Side-chain recognition between a minibinder and a tyrosine kinase

The target sequence, from a non-specific protein-tyrosine kinase of Euteleostomi: MQCEEGTEWLLELLMEVQLQQYFLRIRDDLNVTRLSHFDYVKNEDLEKIGMGRPGQRRLWEAVKRRKAMCKRNNFLTENGQKTS

The starting minibinder, 63 residues long: PSAREVRREMAEFLRRNGYNYESLSPRIMLYLLQNPEFTEMLRRLEEAINREEEEEERRRRQQ

Structure prediction before any mutation:
Amino acid sequence: MQCEEGTEWLLELLMEVQLQQYFLRIRDDLNVTRLSHFDYVKNEDLEKIGMGRPGQRRLWEAVKRRKAMCKRNNFLTENGQKTS
Amino acid sequence: PSAREVRREMAEFLRRNGYNYESLSPRIMLYLLQNPEFTEMLRRLEEAINREEEEEERRRRQQ
Repeated sequence: MQCEEGTEWLLELLMEVQLQQYFLRIRDDLNVTRLSHFDYVKNEDLEKIGMGRPGQRRLWEAVKRRKAMCKRNNFLTENGQKTS
Repeated sequence: PSAREVRREMAEFLRRNGYNYESLSPRIMLYLLQNPEFTEMLRRLEEAINREEEEEERRRRQQ
């Protein structure tokens, strides 16, 4: 599973929590093309694109889970090479 | 139509075109996002979700 290449990871994340209808807005309006870009996204931004609070909670849970998964992968590969 | 009904229409559309909604890969979803009929269904889904949340907010404020 690729963690941060292109925006496939973003669509995968959104599909896991049934938020794929927001993919274009998150990518294009909120300029999220890397997982770390969610650090700059506020709940207010998500409300602006039409995402209600239940969806916002699912989004943050998915982001947190993927960050934890990608940190484990980075740890395992840090000695050899890094992925972007 | 409700968000649930739009999701069912999308699932039927996908099945008619040889896809299983529950096992779609991100690569297939990216391909589907280029299909104007599918992107229109996504737009309708967003509309239904926004409408339902607005209706629920109005109902809660009026209580």

The site was largely helical. Binder helix 2 laid Pro26, Met29, Leu30 and Leu33 across a hydrophobic patch formed by target Leu11, Met15 and Phe23 and bordered by Glu8, Glu12 and Gln20. From binder helix 3, Leu42 and Glu46 met target Gln21. Salt bridges joined binder Arg27 to target Glu8 and binder Glu46 to target Arg25.

All structures and effects on binding described here came from computation, not experiment. At each step a script mutated the baseline, the best binder so far, and only a variant that ranked better replaced it.

(1) Arg7His/Leu24Lys/Leu30Ala ranked worse than the starting design. In the binder, Leu30 had rested against target Phe23, Leu24 had grazed target Met15, and Arg7 had lacked a steady partner. The variant could not be placed reliably on the target. Loss of hydrophobic bulk at position 30 was a plausible cause, although it was not isolated.

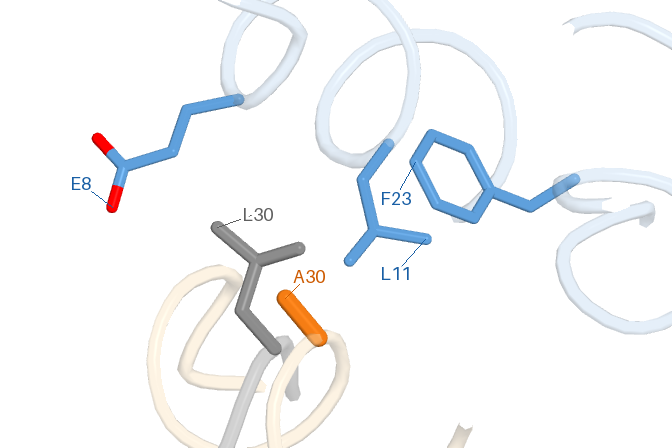
Leu30Ala near target Glu8, Leu11 and Phe23, with the old side chain in gray, the new one in orange and target residues in blue. Throughout, dashed lines are the polar contacts of just the one model drawn; only those that persist from model to model count as bonds in the text.

(2) Arg43Tyr/Asn50Asp was predicted to bind better and became the baseline. On binder helix 3, Arg43 had made no lasting contact, whereas Tyr43 lay against target Gln21 and Tyr22. Position 50 lost its faint contact with target Tyr22 and Gly50. The broad aromatic ring probably improved packing, but the pose also shifted, and neither mutation could be credited alone.

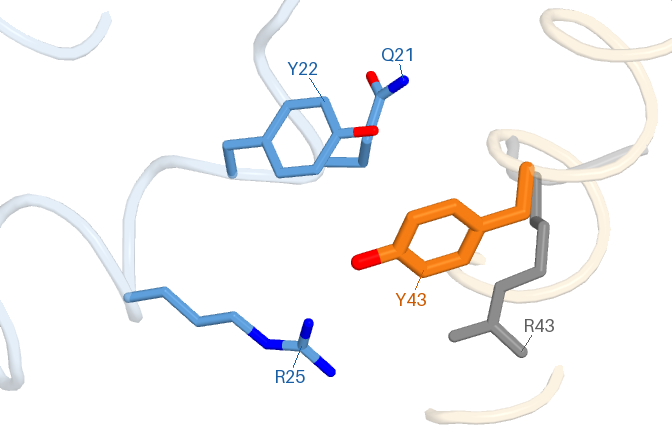
Arg43Tyr with target Gln21, Tyr22 and Arg25, the old binder superimposed on the new pose.

(3) With Pro26Ala/Leu42Met, predicted affinity decreased. Binder Pro26 had touched target Glu8, Leu11, Glu12 and Met15, and the smaller alanine retained only Glu8 and Leu11. Binder Met42 reached target Gln20 as well as Gln21. Either mutation could have been responsible, and the pair was dropped.

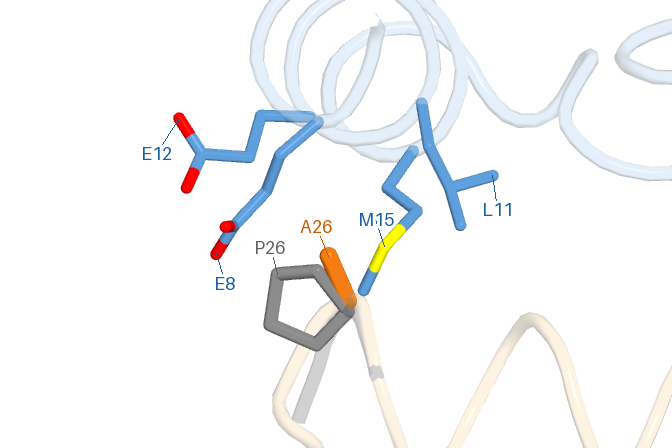
Pro26Ala with target Glu8, Leu11, Glu12 and Met15.

(4) Met29Val/Leu30Ile/Leu33Ile/Leu42Gln was predicted to bind worse. Binder Val29 kept the methionine's partners, Ile30 exchanged target Phe23 for Leu11, Ile33 added target Leu24, and Gln42 added target Gln20. The contacts alone did not explain the decline. Valine and isoleucine branch close to the backbone and favor helices less than the residues they replaced, which may have disadvantaged helix 2.

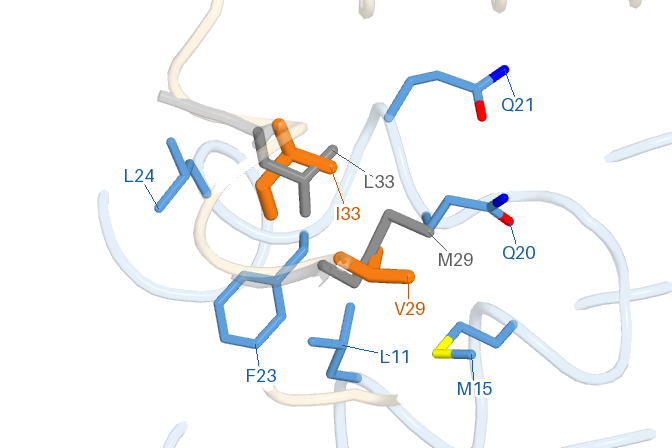
Met29Val/Leu33Ile with target Leu11, Met15, Gln20, Gln21, Phe23 and Leu24.

(5) Leu42Met alone ranked worse. As in step 3, the methionine spanned target Gln20 and Gln21, where leucine had met only Gln21. Its extra reach may not have repaid the cost of ordering a more flexible side chain in this setting. The outcome of step 3 therefore did not necessarily count against alanine at binder position 26.

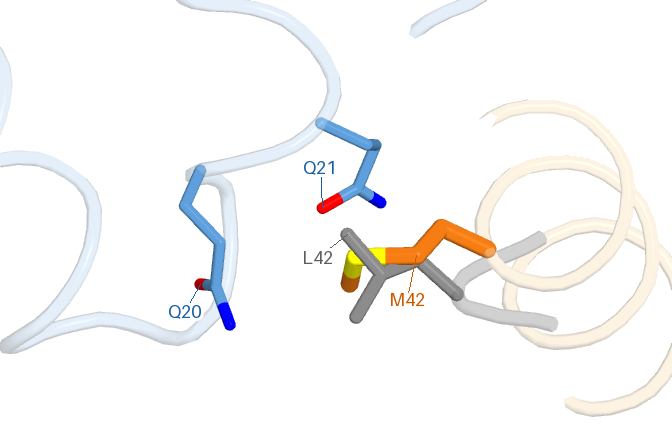
Leu42Met beside target Gln20 and Gln21.

(6) Asn17Arg/Ser25Thr/Pro26Ala increased predicted affinity, and all three mutations were carried forward. Binder position 17 stayed out of the interface, while Thr25, in the loop before helix 2, came into light contact with target Met15. Binder Ala26 again kept target Glu8 and Leu11 and gave up Glu12 and Met15. These contacts offered no clear reason for the gain, but the proline was evidently dispensable.

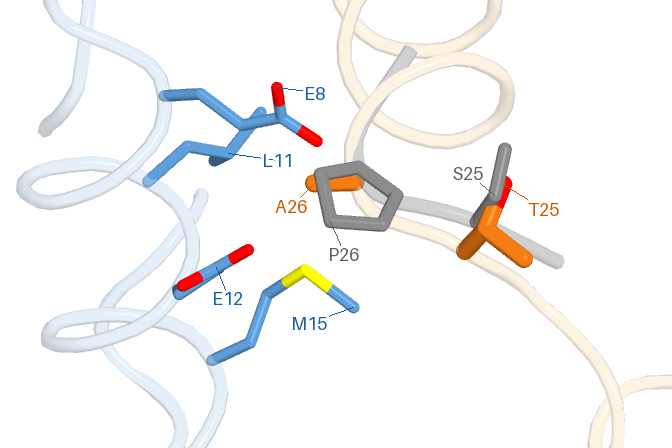
Ser25Thr/Pro26Ala with target Glu8, Leu11, Glu12 and Met15.

(7) Ala26Met/Tyr43Leu ranked far worse, and no dependable model of the complex emerged. In the baseline, binder Tyr43 had lain against target Gln21 and Tyr22 and formed hydrogen bonds to the target's Gln21 backbone and Arg25. A leucine side chain could supply neither the ring nor hydrogen bonds. Methionine may also have been too large for the space beside target Glu8 and Leu11.

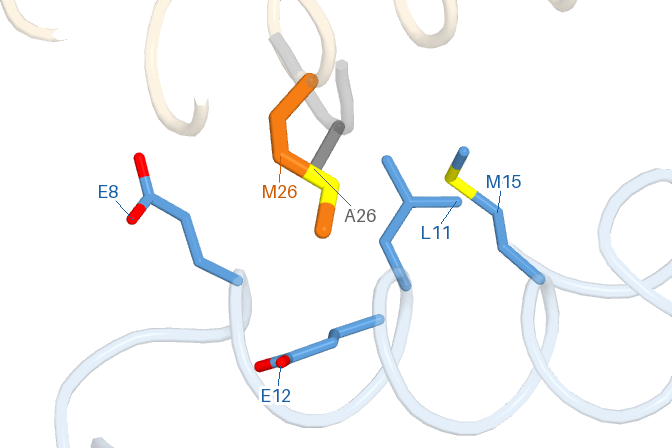
Ala26Met with target Glu8, Leu11, Glu12 and Met15.

(8) Asn35Asp left predicted affinity about the same and was not retained. Neither side chain engaged the target from this loop between binder helices 2 and 3, so the added negative charge presumably had little to act on across the interface.

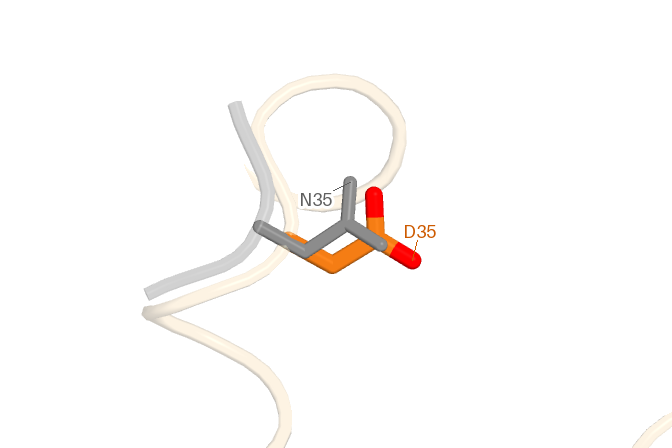
Asn35Asp, with no target residue near enough to be drawn.

(9) Met29Ala/Phe38Tyr/Leu42Met/Ile49Leu was predicted to bind better and became the baseline. Binder Tyr38, with its added hydroxyl, formed a hydrogen bond to target Gln20, and Met42 lay across target Gln18, Gln20 and Gln21. Binder Ala29 kept only target Met15, and position 49 lost a marginal contact with target Gln18. Elsewhere in the binder, Leu30 reached target Leu11, while Arg7 and Glu46 gained hydrogen bonds to target Gln18 and the Gly52 backbone, respectively. Leu42Met had been unfavorable alone, so its companions either outweighed it or gave it a more suitable setting.

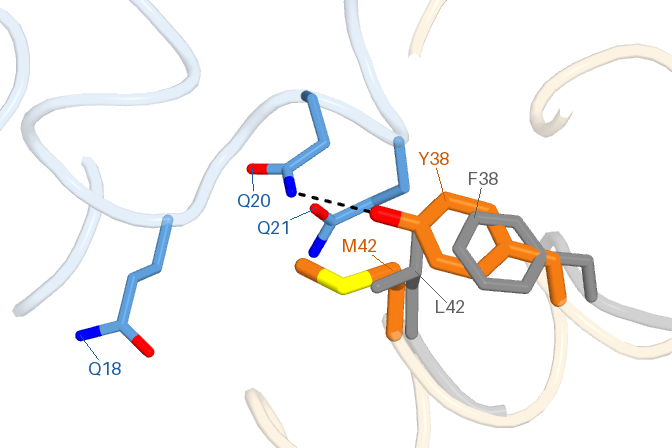
Phe38Tyr/Leu42Met with target Gln18, Gln20 and Gln21.

(10) For Tyr21Met/Tyr43Leu/Leu45Ile/Asp50Leu, predicted affinity decreased sharply, and the binding geometry was left uncertain. Binder Tyr21 and Leu45 had only skimmed target Gln18, while Asp50 had leaned on target Pro54. Binder Tyr43 had been more deeply engaged, with target Gln21, Tyr22 and Arg25. The recurrence of Tyr43Leu in a large decline cast suspicion on it, though other mutations accompanied it both times.

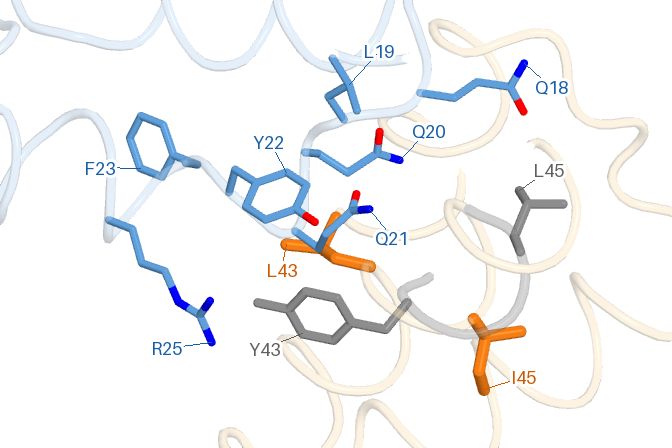
Tyr43Leu/Leu45Ile laid onto the earlier pose, with target residues including Gln18, Gln21, Tyr22 and Arg25.

(11) Arg7Gln/Tyr43His/Arg44Met/Glu53Ala ranked about level with the baseline, which stayed in place. Binder His43 preserved the packing against target Gln21 and Tyr22 without the hydrogen bond to Arg25, suggesting that a flat ring mattered more than that bond. Binder Gln7 lost the hydrogen bond to target Gln18, Ala53 lost a salt bridge to target Arg57, and position 44 remained unengaged. The even result could have concealed opposing effects.

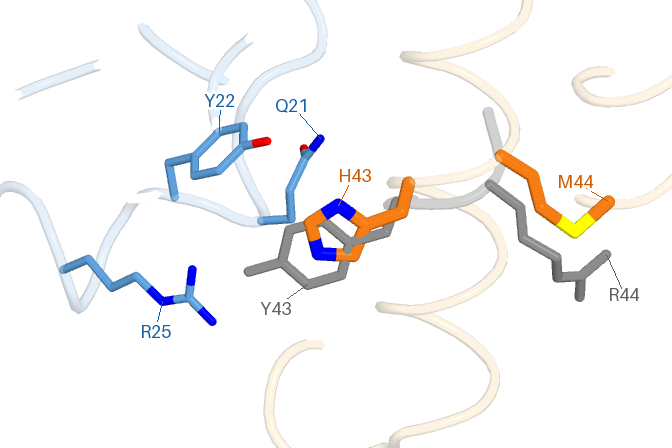
Tyr43His/Arg44Met with target Gln21, Tyr22 and Arg25.

(12) Ala26Phe/Leu33Gln/Glu53Arg was predicted to bind far worse. With no trustworthy pose, the reasons could only be inferred from the old contacts. Phenylalanine may have crowded target Glu8 and Leu11, and glutamine put a polar amide where leucine had covered target Phe23. Arginine brought a like charge to the position that had paired with target Arg57.

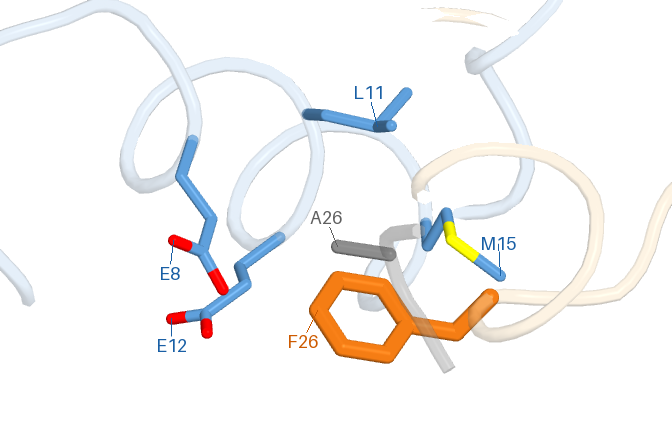
Ala26Phe with target Glu8, Leu11, Glu12 and Met15.

(13) Ala26Val alone decreased predicted affinity. Valine kept alanine's contacts with target Glu8 and Leu11 and added Glu12, so touching more of the target was not sufficient. Its branched side chain probably fitted this close approach of helices less comfortably, or suited the binder's own helix less well.

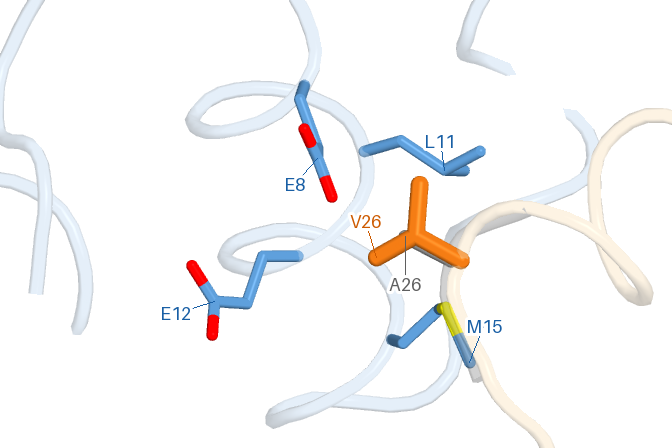
Ala26Val with target Glu8, Leu11, Glu12 and Met15.

(14) Arg7Leu/Ala26Arg/Leu33Tyr/Tyr38Phe ranked far worse, and its position on the target was unresolved. The mutations removed the groups through which binder Arg7 and Tyr38 had hydrogen-bonded to target Gln18 and Gln20. They also enlarged two helix 2 residues that had faced target Leu11 and Phe23. Lost polar pairing and crowding were both credible explanations.

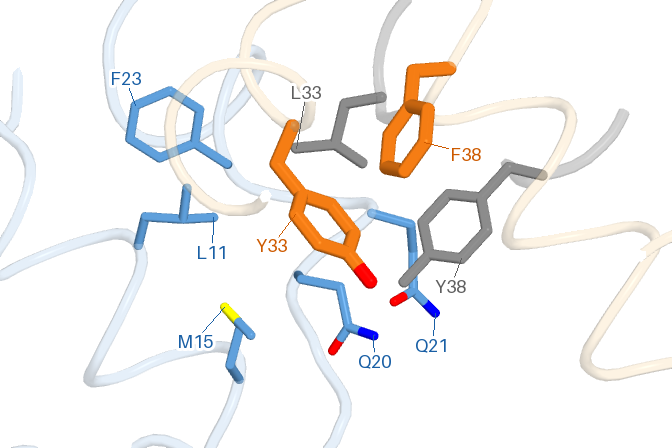
Leu33Tyr/Tyr38Phe with target Leu11, Met15, Gln20, Gln21 and Phe23.

(15) Tyr21Lys/Leu24Ala/Ala29Val/Leu33Phe brought a large decrease in predicted affinity, with no convincing bound arrangement. The binder loop residues Tyr21 and Leu24 had made only glancing contacts. On helix 2, Ala29 had sat against target Met15, and Leu33 against target Gln20 and Phe23. Added bulk there may have kept the helix from seating, although an effect on the loop could not be excluded.

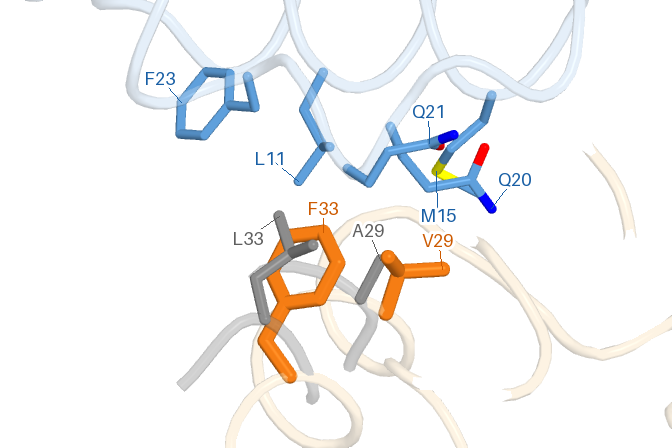
Ala29Val/Leu33Phe with target Leu11, Met15, Gln20, Gln21 and Phe23.

(16) Leu30Ala/Asp50Thr/Glu53Asp was predicted to bind worse. Binder Thr50 and Asp53 maintained contact with target Pro54, and the salt bridge to target Arg57 survived, but binder Ala30 lost target Phe23 and scarcely reached Leu11. Binder Glu46 traded hydrogen bonds with target Gln21 and Tyr22 for one to the Gly55 backbone and a salt bridge to Arg58. Binder Met42 also left target Gln18, while binder Tyr43 settled against target Arg25. As in step 1, shortening Leu30 was a likely but unproven cause.

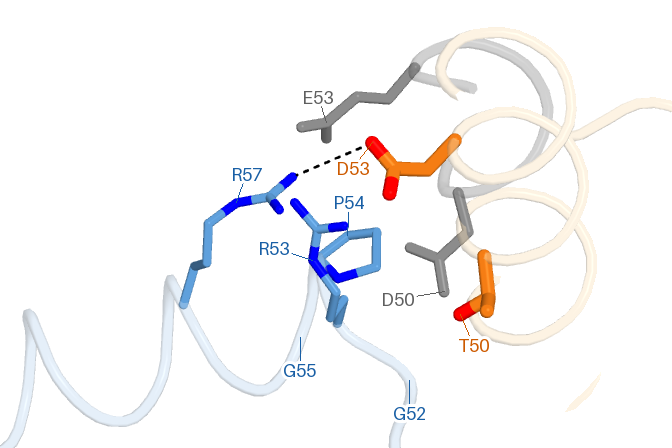
Asp50Thr/Glu53Asp with target Gly52, Arg53, Pro54, Gly55 and Arg57.

(17) Glu53Ala alone ranked better and became the baseline. Alanine stayed against target Pro54 while giving up the salt bridge to Arg57. Surface salt bridges often yield little once the cost of shedding water and fixing the side chains is paid, and a small, helix-favoring residue may have suited the nonpolar proline ring better. In hindsight, the other mutations of step 11 may have offset this benefit.

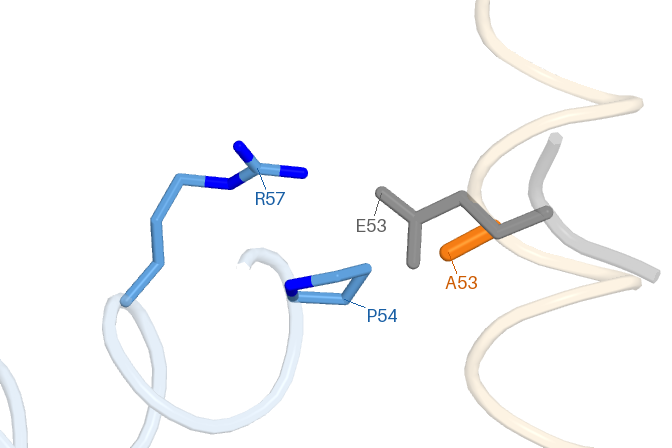
Glu53Ala beside target Pro54 and Arg57.

(18) Arg27Trp/Tyr38Lys was predicted to bind far worse and could not be positioned with confidence. Binder Arg27 had by then only brushed target Glu8, whereas Tyr38 had hydrogen-bonded to target Gln20. A flexible, charged lysine was probably a poor substitute for a hydroxyl held on a rigid ring, but the bulky tryptophan could also have interfered.

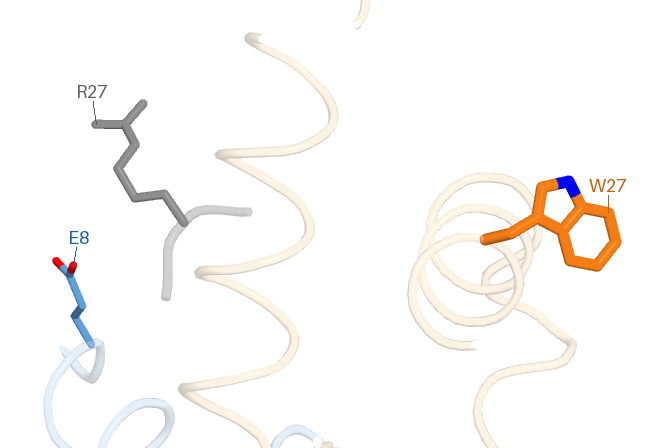
Arg27Trp near target Glu8, with the variant laid onto the earlier pose.

The best design was that of step 17, which ranked far better than the start and had a confidently predicted interface. It combined the mutations of steps 2, 6, 9 and 17: Asn17Arg/Ser25Thr/Pro26Ala/Met29Ala/Phe38Tyr/Leu42Met/Arg43Tyr/Ile49Leu/Asn50Asp/Glu53Ala.

Its sequence: PSAREVRREMAEFLRRRGYNYESLTARIALYLLQNPEYTEMMYRLEEALDREAEEEERRRRQQ

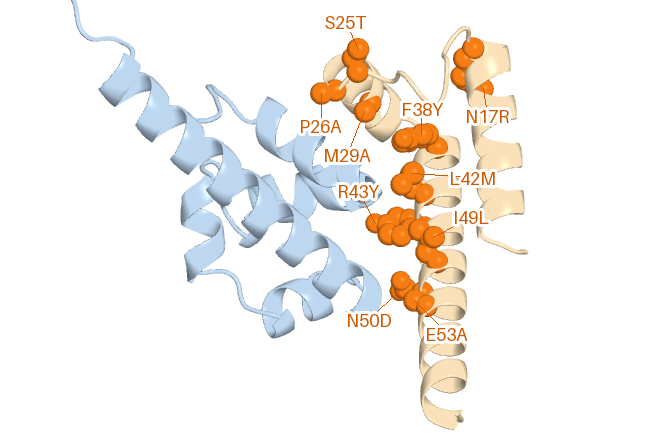
The final complex, with the target in pale blue, the binder in pale orange and side chains that differ from the start as orange spheres.

Against target Leu11, Met15 and Phe23, the predictions favored a binder helix with alanine at positions 26 and 29 and leucine at 30 and 33. Along the target's glutamines they favored hydrogen-bonding partners: binder Arg7 and Tyr21 for target Gln18, and binder Tyr38 for target Gln20. Binder Met42 lay across these glutamines but was accepted only alongside other mutations. Target Gln21 and Tyr22 were best served by an aromatic ring at binder position 43 and by binder Glu46, which hydrogen-bonded to both and to the target's Gly52 backbone. Target Pro54 was met by binder Asp50 and by position 53, where alanine was preferred to glutamate.

The predictions disfavored valine at binder position 26, as well as variants with large residues there, alanine at 30, aromatic or polar residues at 33, leucine at 43, or a replacement for Tyr38. Most of these warnings rested on combined mutations. The single mutations showed more directly that an added contact could lower predicted affinity, and that giving up a salt bridge could raise it.